The binder covers a broad surface of ribulose-phosphate 3-epimerase, made up of strands, the helices that flank them and several adjoining loops. Backbone groups, hydrophobic side chains and acidic residues all lie within its footprint.

The target sequence is: MHFVPNITFGHPVVESLRKQLGQDPFFDMHMMVSRPEQWVKPMAVAGANQYTFHLEATENPGALIKDIRENGMKVGLAIKPGTTVEYLAPWANQIDMALVMTVEPGFGGQKFMEDMMPKVHWLRTQFPTLDIEVDGGVGPDTVQKCAEAGANMIVSGSAIMKSDDPRSVINLLRNVCSEAAQKRSLDR

The starting design, a 64-residue minibinder, is: MSEEEKRVKLEFYVDPDKLSEEEIKKMIEEVIEKYKEFKDVGVERLKIEFFKSSIPEWVPPEAQ

A model of the two together, with the target as the first chain:
Amino acid sequence: MHFVPNITFGHPVVESLRKQLGQDPFFDMHMMVSRPEQWVKPMAVAGANQYTFHLEATENPGALIKDIRENGMKVGLAIKPGTTVEYLAPWANQIDMALVMTVEPGFGGQKFMEDMMPKVHWLRTQFPTLDIEVDGGVGPDTVQKCAEAGANMIVSGSAIMKSDDPRSVINLLRNVCSEAAQKRSLDR
Amino acid sequence: MSEEEKRVKLEFYVDPDKLSEEEIKKMIEEVIEKYKEFKDVGVERLKIEFFKSSIPEWVPPEAQ
């Protein structure tokens, strides 16, 4: 039988990447899907290290967090631009990372939403040690705003992949986040 | 993994509803090629953006 099941398109891709790249790379699965409960074990078995799901997609985040951890993965919890950031607060001490989307979920190439930075700032203020990621339109011209707001993890694709000097872009993104984090630690 | 190494994730998009089996194979080959290219500059974390076409509108647990 040579069917490719619906959502299983994703975990065969992950399995192949794990086989080809070995055990060293960290795979964070950003599951922009309905019913994220269905895919926890398939992604763990395929070789994912982190399962990042959307608050909007589940009625029971606590049970999902438990299931992800029982399958040996780290937990990320994401919100869409329209979702009030304080709804993450009940879960913040149970997750490894919060993700503030700076574009609507979907494919890349969308324009960065600067008005999401207050959410990042709120999270950083409330949870000083939480890993906070931004995803969507982030590159050399937007990363400073993210880092100053409190993000310490950056997702980038086209800014790196299409650059004439990808090494320079990667170093810039890394350095901006490190400098902002150091500045925050000095503000005590 | 050092705090510096955790800062940047290189993203790749997967939408199996829009890719034939051959397109998925080609995408995997491209990801592998790019990862090997950028590993030398310290990018060892991948964000795999797995998208199906609907995430529900969020509804607060109770109308406040």

All structures here are computed rather than measured, so every effect on binding should be read as a prediction.

The binder's first strand, around K9, pairs with the backbone of target I154 and S156. Its second strand, around I48, runs alongside target F26 to M32, while its second helix and C-terminal loop make further contacts. Each candidate is compared with the parent sequence, the best design up to that point, and its substitutions are carried forward only if it ranks higher.

With E11K, predicted affinity is essentially unchanged, and the starting design remains the parent. Binder E11, in the first strand, lies close to the like charge of target D135. Lysine forms a salt bridge there and keeps the contacts with target V155, S156 and G157. Meanwhile, binder K47 exchanges its salt bridge to target D28 for one to D135, and binder E49 loses a hydrogen bond to target H30, a reshuffling that may offset the local gain.

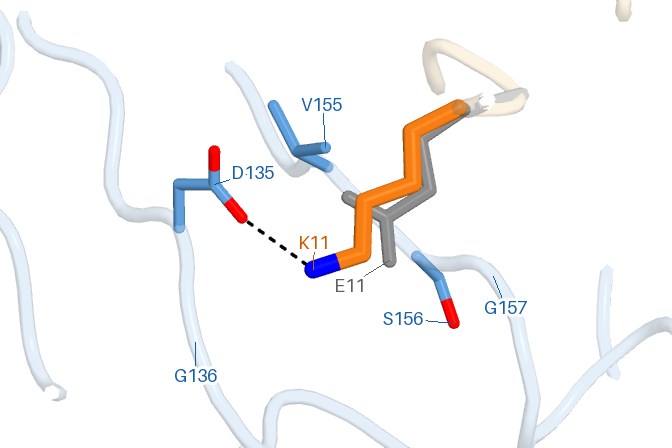
E11K is shown with the old side chain in gray, the new one in orange and target residues, including D135, V155 and S156, in blue. These views use one predicted model apiece and draw its polar contacts as dashes; the text goes by what most predictions agree on, which may be fewer bonds.

Y35D/P56Y decreases predicted affinity sharply and is set aside. In the parent, Y35 of the second helix rests against target L21 and P25, and loop residue P56 against target S34 and A57. The candidate cannot be placed reliably on the target, so its contacts are unknown. A charge in a hydrophobic patch and the loss of a loop-stiffening proline are both plausible causes.

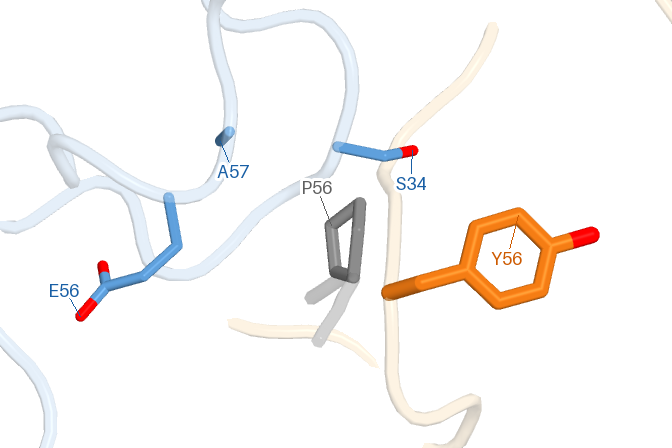
P56Y appears near target S34, E56 and A57, with the variant laid onto the parent's pose.

For I55D, predicted affinity increases, and this candidate becomes the parent sequence. The isoleucine, in the binder's C-terminal loop, lies against target M32, V33, H54 and P105, whereas aspartate makes a hydrogen bond to target S34. Nearby, binder W58 gains contact with target M32, and E57 gains a backbone hydrogen bond to target K80. The benefit may therefore come from the way the whole loop settles, outweighing the hydrophobic contacts given up.

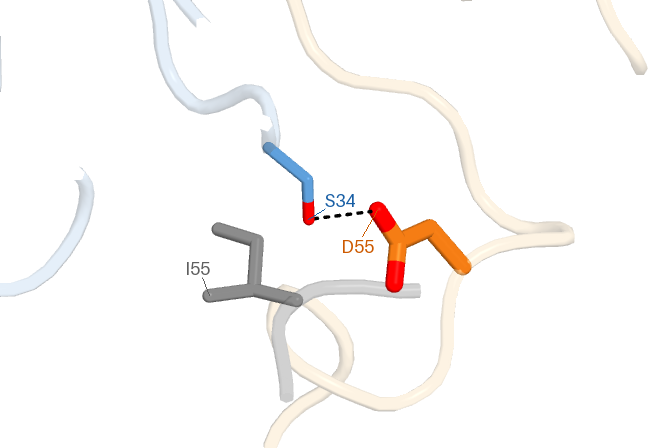
I55D is drawn beside target S34, with the old binder laid onto the new pose.

The pair K9L/F50P brings a large decrease in predicted affinity and is not kept. Leucine retains the first strand's backbone pairing but gives up the salt bridges from K9 to target D28 and E133. In the second strand, proline loses the backbone hydrogen bonds that F50 makes with target H30 and M32, and the binder shifts on the target. Disrupted strand pairing is a likely cause, although this candidate cannot separate the two substitutions.

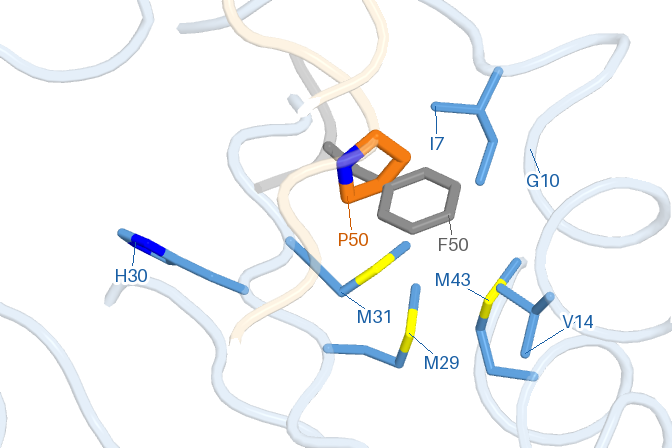
F50P, from K9L/F50P, is shown among target residues including I7, M29, H30 and M31.

K47I leaves predicted affinity about level, so the parent stands. This second-strand lysine forms salt bridges with target D28 and E133 and lies against D28, H30 and V155. Isoleucine keeps that packing without the charge. Either the salt bridges contribute little overall, or a branched side chain well suited to strands makes up for them.

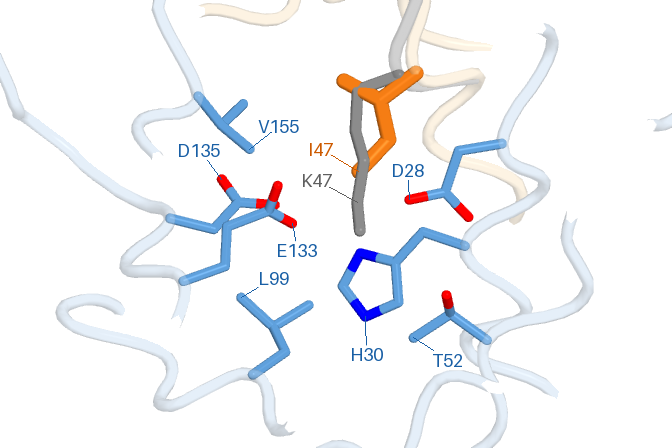
K47I is seen with target D28, H30, E133 and V155 among its neighbors.

V43L makes no appreciable difference to predicted affinity and is not adopted. In the loop before the binder's second strand, valine and leucine both meet target I170. This hydrophobic contact appears to accommodate an extra carbon without profiting from it.

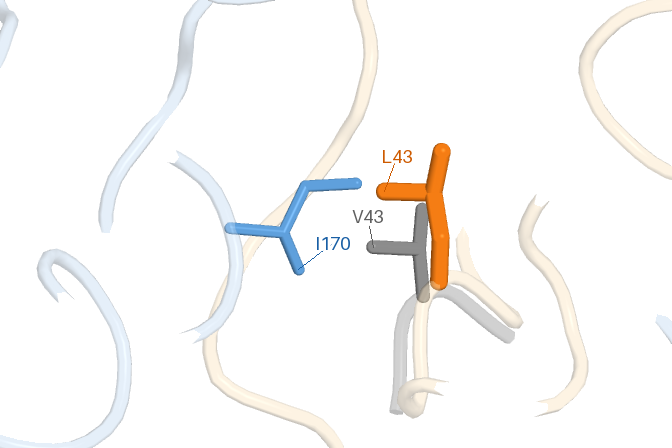
V43L is drawn next to target I170.

When the substitution is E44R, predicted affinity increases, giving a parent that carries E44R/I55D. Both residues at this loop position form a backbone hydrogen bond with target F26, but arginine adds a salt bridge to target D24. Replacing a negative charge with a positive one beside an acidic residue is a plausible source of the gain. A new salt bridge between binder K6 and target D131 may also help, although binder E3 now approaches the same aspartate.

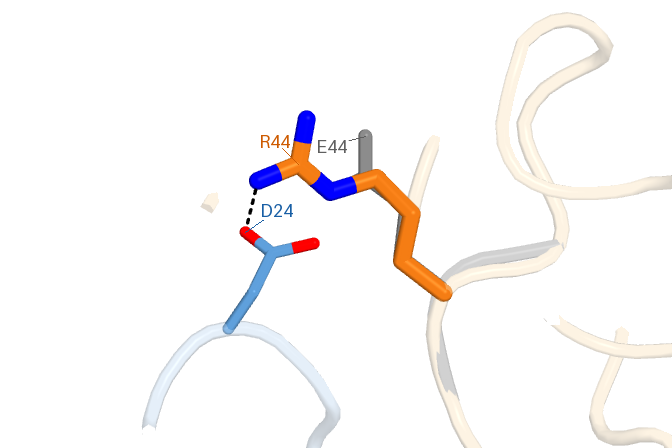
E44R is shown with target D24.

With R45Y/I48R, predicted affinity decreases steeply, and the parent is retained. In the parent's second strand, R45 lies against target F26, while I48 contacts target F27 and M29 and pairs with the backbone of D28 and H30. In the candidate the binder moves, leaving tyrosine only grazing target D28 and H30, and arginine scarcely reaching M32. A long, charged side chain probably suits the hydrophobic site of I48 poorly, but the tyrosine may share responsibility.

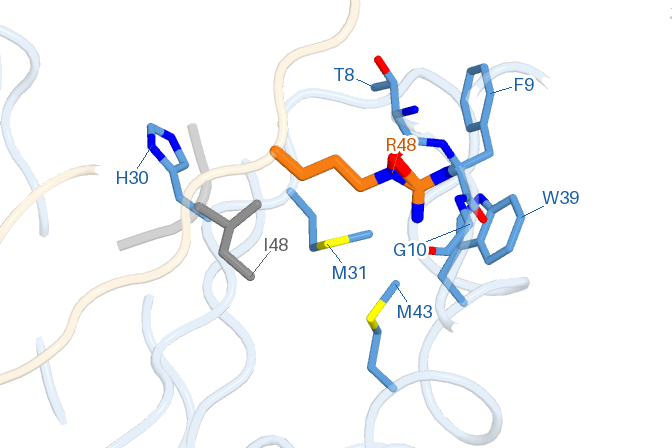
I48R appears near target F9, H30, M31 and M43, with the old binder laid onto the new pose.

Y35I decreases predicted affinity, so tyrosine stays. From the binder's second helix, Y35 contacts target L21 and P25 and, in this parent, forms a hydrogen bond with D24. Isoleucine keeps only the L21 contact. Hydrophobic character alone thus seems insufficient: the reach of the ring and its hydroxyl group probably matter, which also fits the earlier result for Y35D/P56Y.

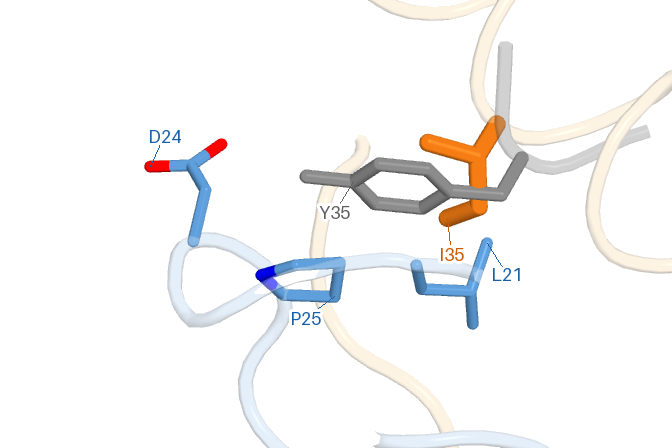
Y35I is pictured beside target L21, D24 and P25.

On its own, F50P causes a large decrease in predicted affinity and is rejected. Phenylalanine sits among target F9, G10, M31, V33 and M43 while its backbone pairs with H30 and M32. Proline touches only target M29 and M31, and the pairing disappears. Having neither an amide hydrogen to donate nor an aromatic side chain, it probably fails in both roles. This substitution could by itself account for the decrease seen with K9L/F50P.

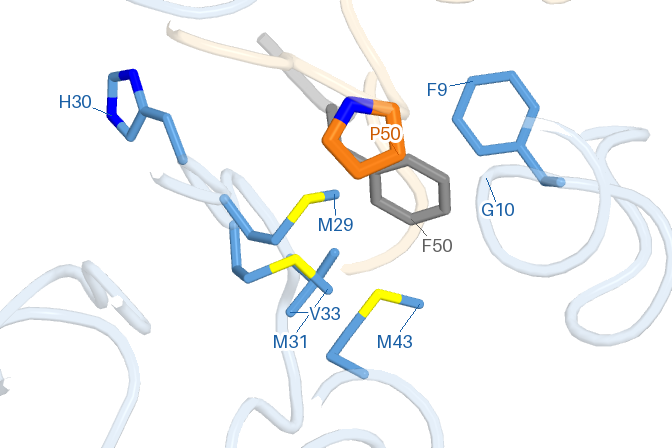
F50P is shown with target residues including F9, H30, M31 and M43.

For E3W, predicted affinity decreases greatly, and the parent is unchanged. Binder E3, in the first helix, lies near the like charge of target D131, whereas tryptophan rests on a target helix at C177, S178 and A181. These local changes look favorable and do not explain the result. Binder R7 does lose its contact with target R174 and its hydrogen bond to S178, so the bulky ring may displace a more useful interaction.

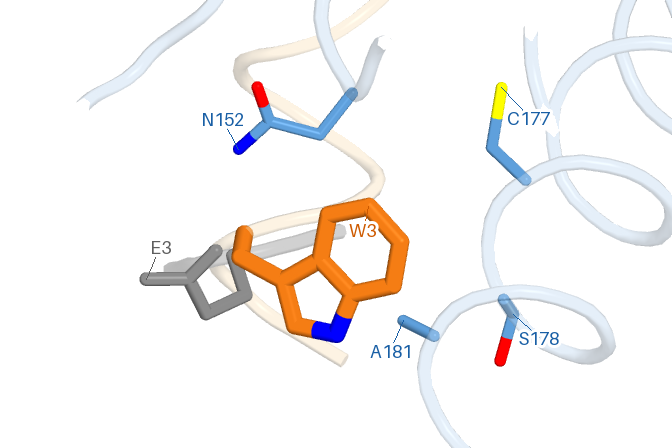
E3W is drawn with target N152, C177, S178 and A181.

After Y13F, predicted affinity holds steady, and the substitution is not carried forward. Either ring at this first-strand position lies against target F107 and G108, which suggests that the tyrosine hydroxyl adds little here.

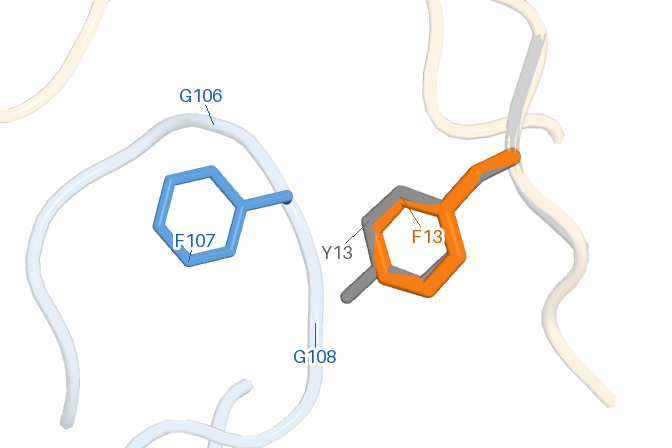
Y13F appears alongside target G106, F107 and G108.

K9V has little effect on predicted affinity, so the parent keeps its lysine. Valine loses the salt bridges to target D28 and E133, but preserves backbone pairing with I154 and S156 and sits against I154 and V155. As at binder position 47, the charge seems dispensable while the strand stays paired.

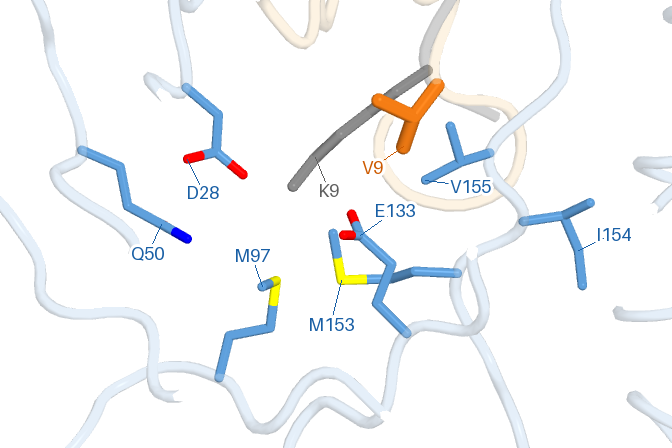
K9V is seen among target residues including D28, E133, I154 and V155.

The candidate P16T/R45L shows a decrease in predicted affinity and is dropped. In the loop after the first strand, P16 contacts target T8 and F9, while threonine meets I7 instead. Leucine at binder position 45 rests on target F26, as arginine does. Binder E11 and Y13 also lose some packing, perhaps because the loop is less constrained without proline, but the decrease cannot be assigned to either substitution.

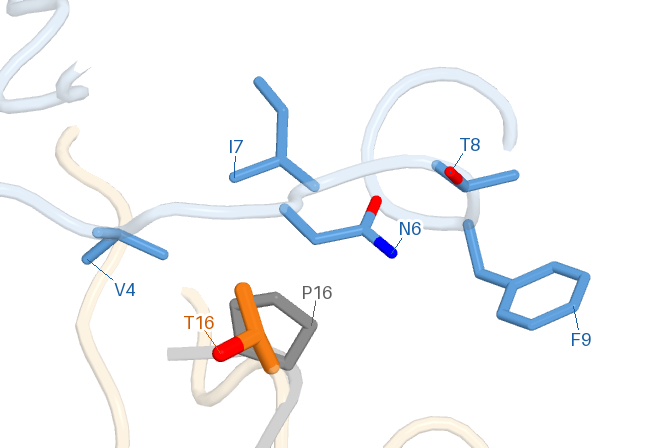
P16T is shown near target I7, T8 and F9.

With K9S/P16L, predicted affinity increases, and both substitutions enter the parent sequence. Serine keeps the backbone pairing with target I154 and S156 and touches V155, without the lysine's salt bridges. Leucine only brushes target F9, G10 and V33, in place of the proline's packing against T8 and F9. Elsewhere, binder M1, K6 and R7 gain contacts with target F26, M153 and S178, respectively, while Y13 loses those with target F107 and G108. The contacts offer no clear explanation, and neither substitution can be credited alone.

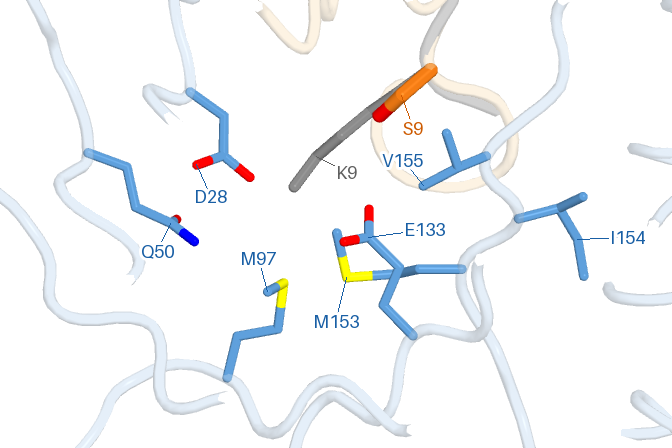
K9S is pictured with target residues including D28, E133, I154 and V155.

E49V/W58F leaves predicted affinity much the same, and neither substitution is kept. In the second strand, valine removes a like charge near target D135 but also a hydrogen bond to H30, while still touching H30 and M32. In the C-terminal loop, phenylalanine covers nearly the same target patch as tryptophan, retaining M32, H54, A57 and K80 and exchanging V33 for S34. Binder E11 also loses its backbone hydrogen bond to target S156, so small gains and losses may cancel.

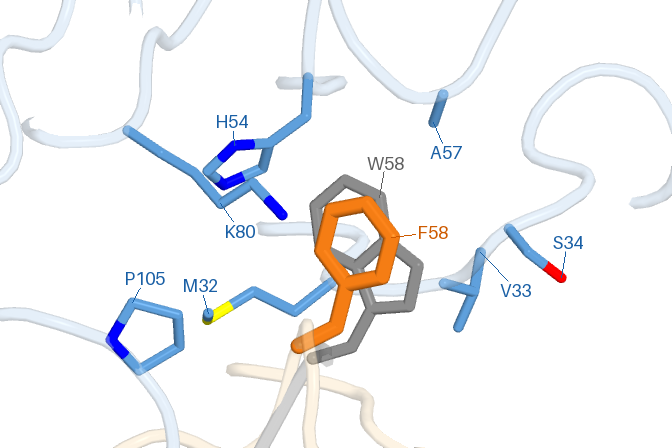
W58F is drawn among target residues including M32, S34, H54, A57 and K80.

The best design overall carries K9S/P16L/E44R/I55D. It has a confidently modeled interface and shows a large increase in predicted affinity over the starting design.

Its sequence is: MSEEEKRVSLEFYVDLDKLSEEEIKKMIEEVIEKYKEFKDVGVRRLKIEFFKSSDPEWVPPEAQ

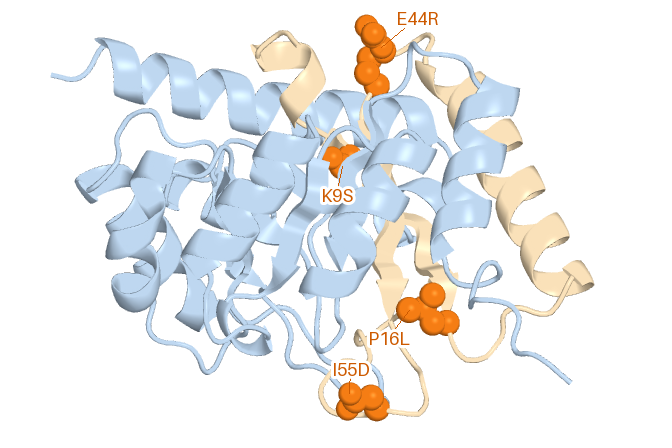
The whole final complex is shown with the target in pale blue, the binder in pale orange and the side chains that differ from the start as orange spheres.

Taken together, the predictions favor a binder whose strands pair with the target backbone, through positions 7, 9 and 11 along target I154 to S156, and positions 44, 46, 48 and 50 along target F26 to M32. They favor keeping phenylalanine at binder position 50, tyrosine at 35 and, less certainly, a hydrophobic residue at 48. Binder V8, L10, F12 and F38 add hydrophobic contacts with target helices, although no candidate tests them. In the loops, the preferred residues are arginine at 44, facing target D24, and aspartate at 55. Serine at 9 and leucine at 16 are supported only as a pair.

Similar side chains appear interchangeable at binder positions 13, 43 and probably 58, and neither reversing the charge at 11 nor removing it at 47 shifts predicted affinity appreciably. The predictions argue against proline at 50, tryptophan at 3 and a shorter side chain at 35. On the weaker evidence of paired substitutions, they also disfavor a charge at 48, tyrosine at 56 and the combination P16T/R45L.